# Mutating a minibinder against a Fibrobacter protein

The target was the major paralogous domain-containing protein from an unclassified Fibrobacter, possibly a single domain of it.

Target sequence: MHKFHIPFLLVACMATSAFWGCGSDSNDEDDSFVNVGGQLWSKENLNIPIEGSFCYDSLSTNCEKYGRLYTWTMAMNIDESYATTELGKIKLPHQGICPAGSHLPSLSEWQQLDDYLNKHPSEKELFLNQIGGFYRPNSGFSNENIELLMWTSTEYDYSDRPYADKYNFAWLVVHRKNLTTTQDNPVKQVGASVRCIKNK

Starting minibinder sequence: MKVLWRSLFKIKIDGKKRKFRLIIFEEEDGTILNQIVEVDKDGNPIPGKEHDFFSKEMTLSEAIDFAEENFKD

The predicted pose of the binder on its target:
């Protein structure tokens, strides 16, 4: 007896499944996405395995719990050399590693969501519930259950920086439970979470 | 010396909203410097409101906690 509809399996990740398909297509795409602040956001942090991406503490169970942590160039699905060189202007929306029909959020899209969620704190905590920490090349893993870091497709514009490392940074968003979300620019090699927005 | 992280954050201390900058540096010998400075509305450092912190790389949460404990007037 099969009691479970396959609702949580993003149907697009049919790696194994022959197919959902029939009969369930009425709202398959909606099962993976939720309307928050007027845009369709993925319900969970991305968990697509890419060589070199991280599970928190290198434990596969943490990938199941929190999704994977990706460097910026992995999240963007671009060459690793862009970790230290300028990418420059890009066409938006930028798919990155997000599934077809969705894209990696820009900083502007995160800001729109953040404006909405700050006015809806219970919805914020329900949506931003996979607080899986992050990875840094020098320090390793930090802050499981404390900080959720989420990449954007937006490279940092160095024009106002005095430092020689002007191309090393990209924007991400940091969420702490019960605190205001911040916008930070670490080095592109930080491992952070990814959420996706469904294309219009 | 290379920058590893920049953050600009605001917190409430003694009922007043105050603005801070965290910059994390790696020196050529691998030493980590965490610099936390209070800044004005334009982002300029406020004289006398800077702390240099030679330790492991701080997180945003640690920098916030440090600022709350060490920038009270």
């Amino acid at each position: 007896m099969h009691k479970f509809h396959i609702p949580f399996l993003l149907v697009a990740c049919m790696a194994t499944s022959a197919f959902w398909g029939c009969g369930s297509d009425s709202n398959d795409e909606d099962d993976s996405f939720v309307n928050v602040g007027g845009q369709l956001w993925s319900k969970e942090n991305l968990n697509i395995p890419i060589e070199g991406s991280f599970c928190y503490d290198s434990l596969s169970t943490n990938c199941e719990k929190y999704g994977r942590l990706y460097t910026w160039t992995m999240a963007m699905n671009i060459d690793e050399s862009y970790a230290t060189t300028e990418l420059g202007k890009i066409k938006l929306p930028h798919q990155g590693i997000c599934p077809a029909g969705s894209h990696l959020p820009s900083l502007s899209e995160w800001q729109q969501l953040d404006d909405y969620l700050n006015k809806h704190p219970s919805e914020k905590e329900l949506f931003l519930n996979q607080i899986g920490g992050f990875y840094r090349p020098n320090s390793g893993f930090s802050n499981e259950n404390i900080e959720l870091l989420m990449w954007t497709s937006t490279e940092y514009d160095y024009s106002d920086r005095p430092y020689a490392d002007k191309y090393n940074f990209a924007w991400l968003v940091v969420h702490r439970k019960n605190l205001t979300t911040t916008q930070d620019n670490p080095v592109k090699q930080v491992g952070a979470s990814v959420r996706c927005i469904k294309n219009k | 010396m290379k920058v590893l992280w920049r953050s600009l954050f605001k917190i409430k201390i003694d009922g007043k909203k105050r603005k801070f900058r965290l910059i994390i540096f790696e020196e050529e010998d691998g030493t980590i410097l965490n610099q936390i400075v209070e800044v004005d509305k334009d982002g300029n450092p406020i004289p006398g409101k800077e702390h240099d912190f030679f330790s492991k790389e701080m997180t945003l949460s640690e920098a916030i906690d440090f600022a709350e404990e060490n920038f009270k007037d």

All structures and binding effects described here were computed, not measured.

## Step 1: L4R, R6H and I23V

With L4R, R6H and I23V, the binder was predicted to bind far worse than the starting design. In the binder's first strand, L4 and R6 had made backbone hydrogen bonds to target V187 and N185, while I23, in the second strand, had no lasting target contact. The variant could not be placed reliably on the target, so neither contacts nor individual mutations could be blamed.

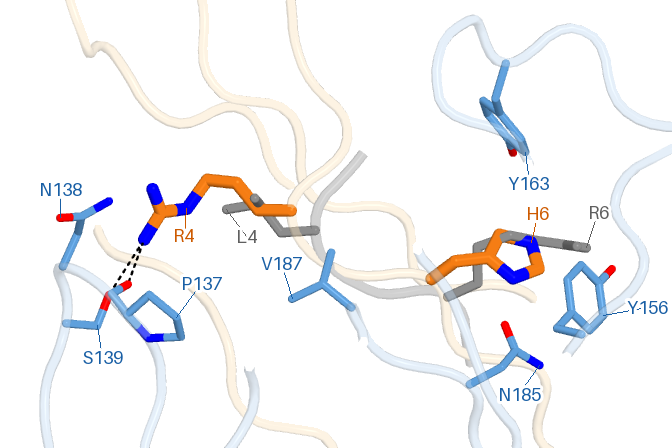
Close-up of R6H and L4R near target Y156, Y163, N185 and V187, with old side chains gray, new ones orange and target residues blue. Each close-up shows one of several predicted models, with close polar atoms joined by dashes; only those that persist from model to model count as bonds in the text.

## Step 2: V3L

V3L ranked lower than the starting design. Like valine, leucine lay against target F169 and kept a backbone hydrogen bond to D165, and it also reached Y158. Further along the strand, however, binder W5 lost contact with target F134, and binder R6 lost its backbone bond to N185. The longer side chain may have nudged the strand out of position, which a new contact between binder S7 and target D184 did not offset.

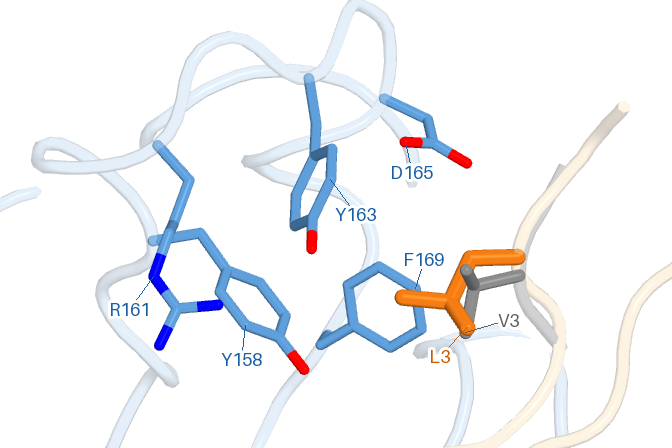
Close-up of V3L with target Y158, Y163, D165 and F169.

## Step 3: L60F

Predicted binding was reduced by L60F, in the binder's first helix. Leucine had rested against target V174 and T182, whereas phenylalanine met D184 and the binder shifted. Binder L8, F9 and S61 gained contacts, but V3 lost its hold on target D165 and F169, and L4 lost its backbone bond to V187. The ring was probably too bulky for the original arrangement, so the starting design stayed in place.

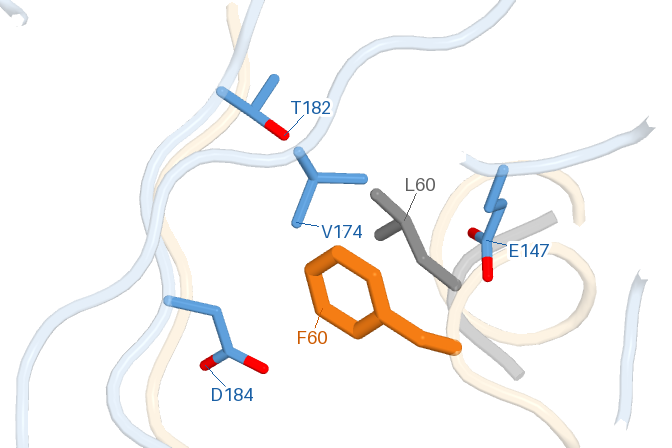
Close-up of L60F with target E147, V174, T182 and D184.

## Step 4: E26F and E57K

Together, E26F and E57K were predicted to be severely damaging. Binder E26, in the second strand, had hydrogen-bonded to target N138. Binder E57, in a loop, had formed a salt bridge with target R136 and a hydrogen bond to S139. No dependable bound structure emerged. Lysine would bring a positive charge to R136, a plausible source of repulsion, although its effect was not separated from that of E26F.

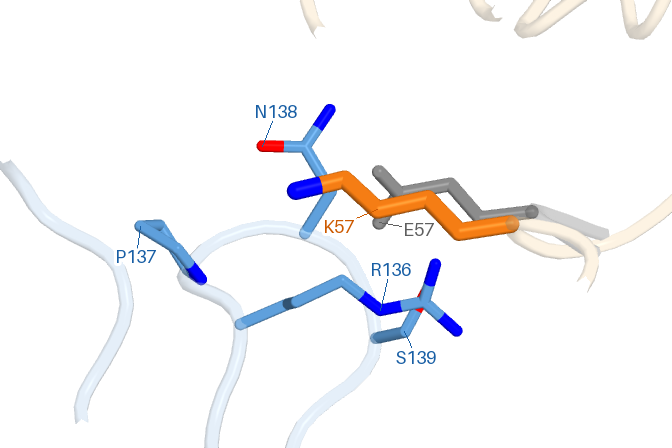
Close-up of E57K, laid onto the earlier design's pose, with target R136, N138 and S139.

## Step 5: V3W, W5Y and R6W

The combination of V3W, W5Y and R6W ranked far lower, and its position on the target was uncertain. Binder W5 had nestled among target F134, R136, L149, D184, P186 and V190, with a hydrogen bond to D184. Tyrosine offers a smaller ring and places its polar group differently. The bulky new tryptophans on either side could also have disturbed the strand.

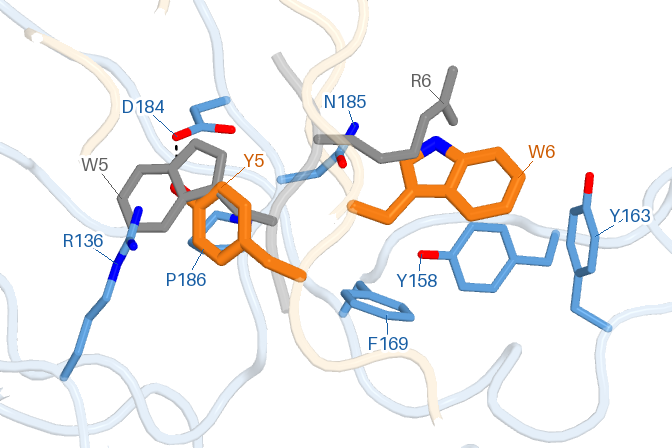
Close-up of W5Y and R6W with target R136, Y163, F169, D184 and P186.

## Step 6: R6I and E26M

Carrying R6I and E26M, the binder was predicted to bind better, and this became the best design so far. Isoleucine kept the backbone bond to target N185 while removing a positive charge near target R161. Methionine replaced the hydrogen bond to target N138 with side-chain contact, and binder V3 lost its backbone bond to D165.

Relief of repulsion and isoleucine's preference for strands may both have helped, but neither mutation was tested alone. R6H and R6W had also removed the arginine, in combinations that ranked far lower, so removing it was no guarantee.

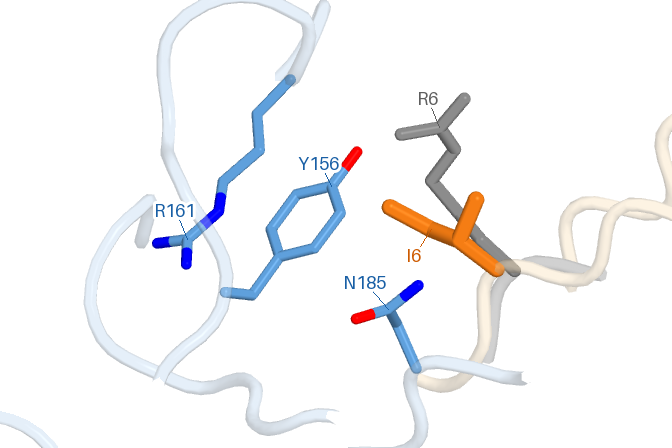
Close-up of R6I with target Y156, R161 and N185.

## Step 7: W5R and G30K

Predicted binding was greatly reduced by W5R and G30K, and no trustworthy complex was obtained. Binder G30, in the third strand, had made no consistent target contact. W5R was the likelier cause, since it put a flexible, positive side chain into a largely nonpolar site beside target R136. An effect of G30K on the binder's own fold remained possible.

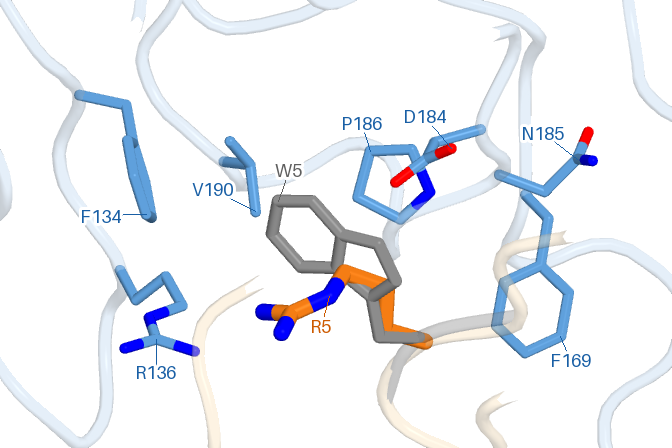
Close-up of W5R, laid onto the earlier design's pose, with target F134, R136, D184, P186 and V190.

## Step 8: E57Q, M58D and T59Q

Changing the binder's loop with E57Q, M58D and T59Q gave far worse predicted binding, with no clear placement on the target. E57 had paired with target R136, and the M58 backbone had hydrogen-bonded to the same arginine. T59 had touched target F134 and N143 and hydrogen-bonded to the latter. Glutamine at 57 cannot form a salt bridge, and the other mutations might have reshaped the loop, but their shares were unknown.

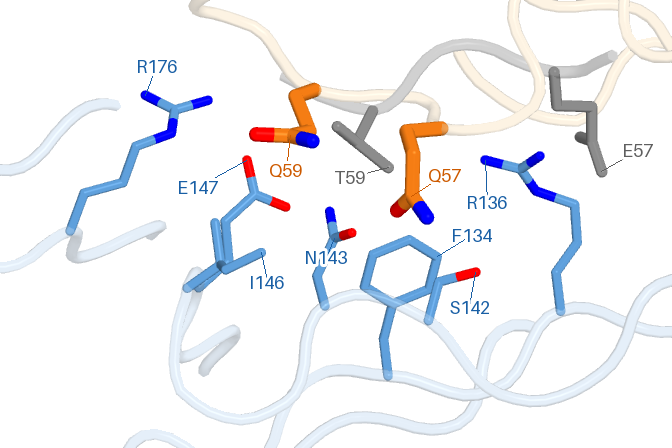
Close-up of T59Q and E57Q with target F134, R136, S142 and N143.

## Step 9: L60T

L60T was predicted to be advantageous and was carried forward. Threonine exchanged leucine's contacts with target V174 and T182 for a hydrogen bond to D184, while binder I64 lost contact with target R176. Read alongside L60F, this suggested that the site suited a small side chain with a hydroxyl for the aspartate better than a large nonpolar one.

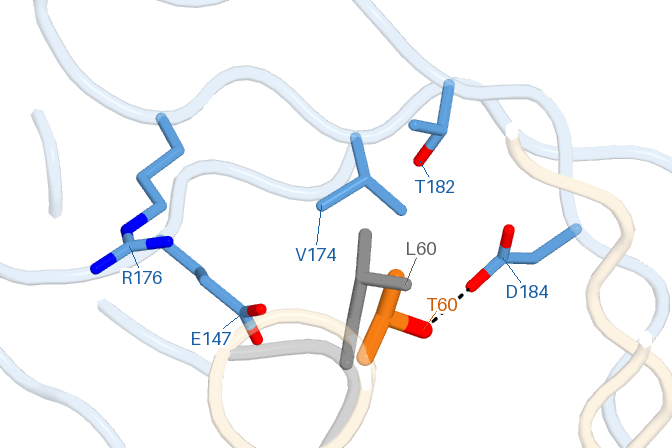
Close-up of L60T with target V174, R176, T182 and D184.

## Step 10: L8I, E50Q and H51K

Predicted binding improved with L8I, E50Q and H51K, and all three joined the best design so far. In the first strand, L8 had only grazed target Q183, and isoleucine brushed T182 and Q183. Binder positions 50 and 51, in the fourth strand, had no persistent target contact before or after. Binder E57 even lost its backbone bond to target R136, so the contacts did not explain the gain.

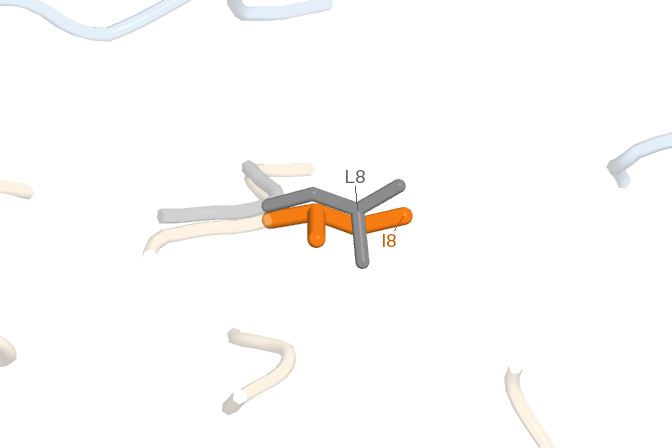
Close-up of L8I, with no target residue near enough to be drawn.

## Step 11: M26Q, G43N and S61T

M26Q, G43N and S61T left predicted binding essentially unchanged and were not kept. Methionine and glutamine at 26 both just skimmed target N138, and loop position 43 made no regular target contact. In the first helix, threonine preserved the hydrogen bonds from binder S61 to target E147 and R176, and added close contact with I146 and E147 without evident benefit.

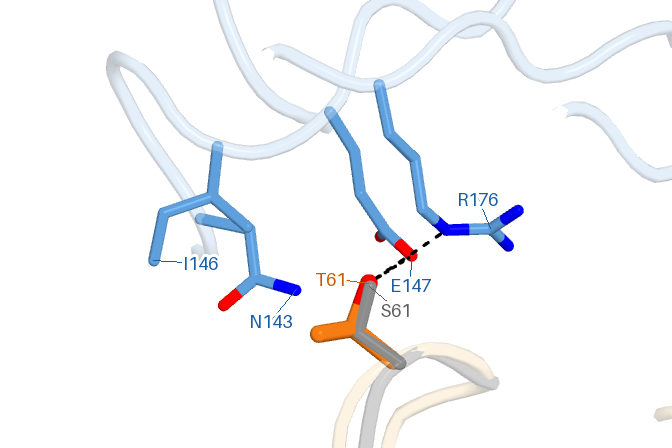
Close-up of S61T with target N143, I146, E147 and R176.

## Step 12: F9L, E57M and M58Q

The variant with F9L, E57M and M58Q ranked far lower than the best design so far and had no convincing bound structure. Binder F9 had only lightly touched target T182, and M58 had bonded to R136 through its backbone. Methionine at 57 could supply neither glutamate's salt bridge to target R136 nor its hydrogen bond to S139. As in steps 4 and 8, losing E57 accompanied a large drop, but again alongside other mutations.

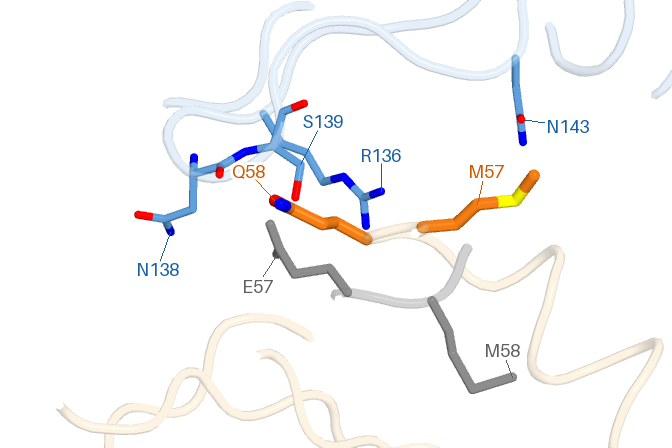
Close-up of E57M and M58Q, laid onto the earlier design's pose, with target R136, N138, S139 and N143.

## Step 13: W5L

On its own, W5L was predicted to be highly damaging. Leucine still touched target D184 and P186, but no longer reached F134, R136, L149 or V190, and could not hydrogen-bond to D184. Binder T59 also lost its hydrogen bond to target N143. Being nonpolar was apparently not enough: the site seemed to need tryptophan's broad ring and its NH, consistent with the tyrosine and arginine variants.

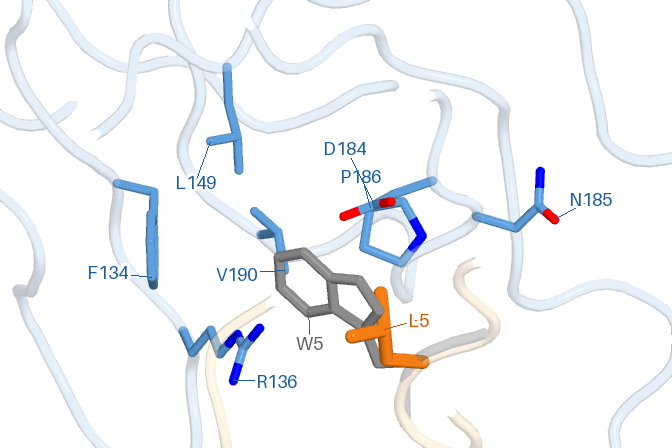
Close-up of W5L with target F134, R136, L149, D184, P186 and V190.

## Step 14: S61T

S61T alone was predicted to be tolerated, ranking about level with the best design so far, and was not adopted. Threonine retained the hydrogen bonds to target E147 and R176 and additionally touched I146. The hydroxyl shared with serine probably mattered more than the extra methyl group.

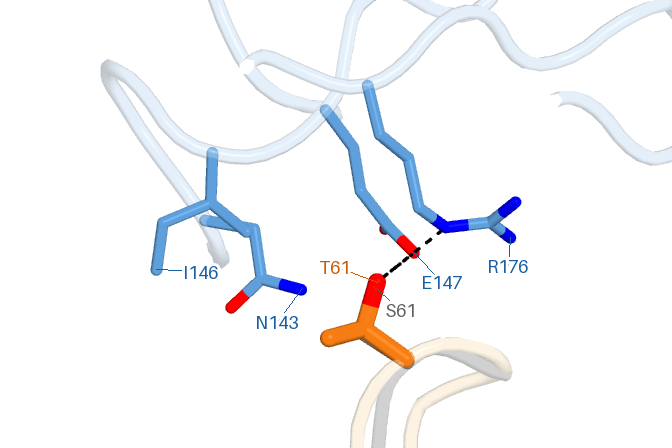
Close-up of S61T with target I146, E147 and R176.

## Step 15: V3F and F9T

With V3F and F9T, the binder was predicted to bind much worse, and both were discarded. Phenylalanine at 3 met target Y163, A164 and F169, just as valine had, and threonine at 9 sat more closely against T182. These contacts did not account for the drop. Crowding at 3 would fit the earlier leucine and tryptophan variants, but losing F9 might also have weakened the binder's fold.

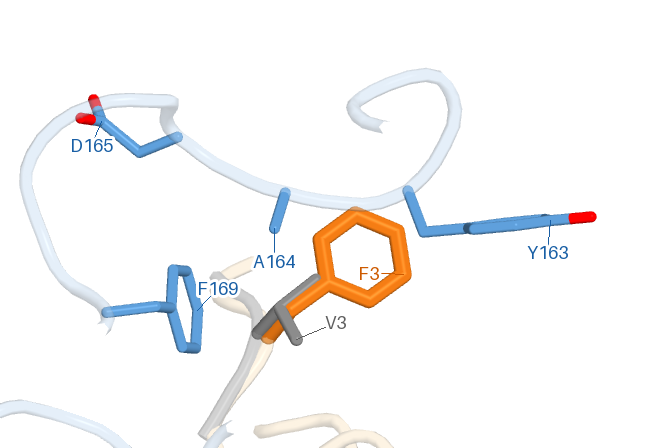
Close-up of V3F with target Y163, A164, D165 and F169.

## The final design and what the target wants

The best design overall came from step 10 and carried R6I, L8I, E26M, E50Q, H51K and L60T. It ranked far higher than the starting design, and its interface was predicted with confidence.

Final sequence: MKVLWISIFKIKIDGKKRKFRLIIFMEEDGTILNQIVEVDKDGNPIPGKQKDFFSKEMTTSEAIDFAEENFKD

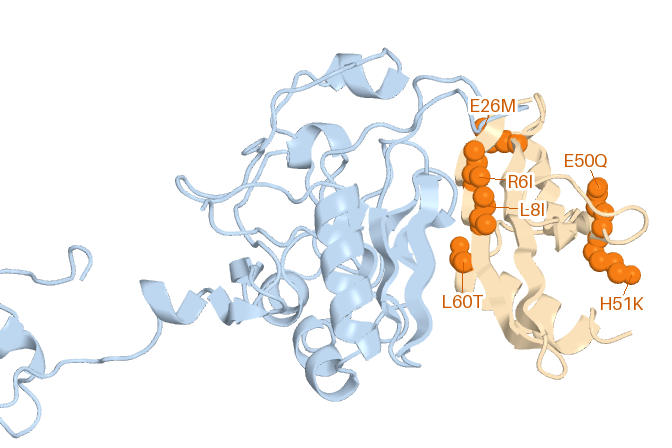
The whole final complex, with the target pale blue, the binder pale orange and side chains that differ from the start as orange spheres.

The predictions favored a binder strand whose backbone, at positions 4 and 6, paired with target V187 and N185. Its clearest need was W5, lying among target F134, R136, L149, P186 and V190 and hydrogen-bonding to D184. Compact valine was preferred at binder position 3, beside target Y163, A164 and F169, with binder F25 also meeting Y163. Uncharged I6 rested against target Y156, though it was only tested together with E26M.

The predictions also favored keeping the binder's loop, with acidic E57 facing target R136 and S139, the M58 backbone bonding to R136, and T59 bonding to N143. Small hydroxyl-bearing residues completed the interface: binder S7 and T60 for target D184, and serine or threonine at 61 for target E147 and R176.

The changes to avoid, by these predictions, were replacing W5, enlarging positions 3 or 60 and, on less direct evidence, removing the negative charge at 57.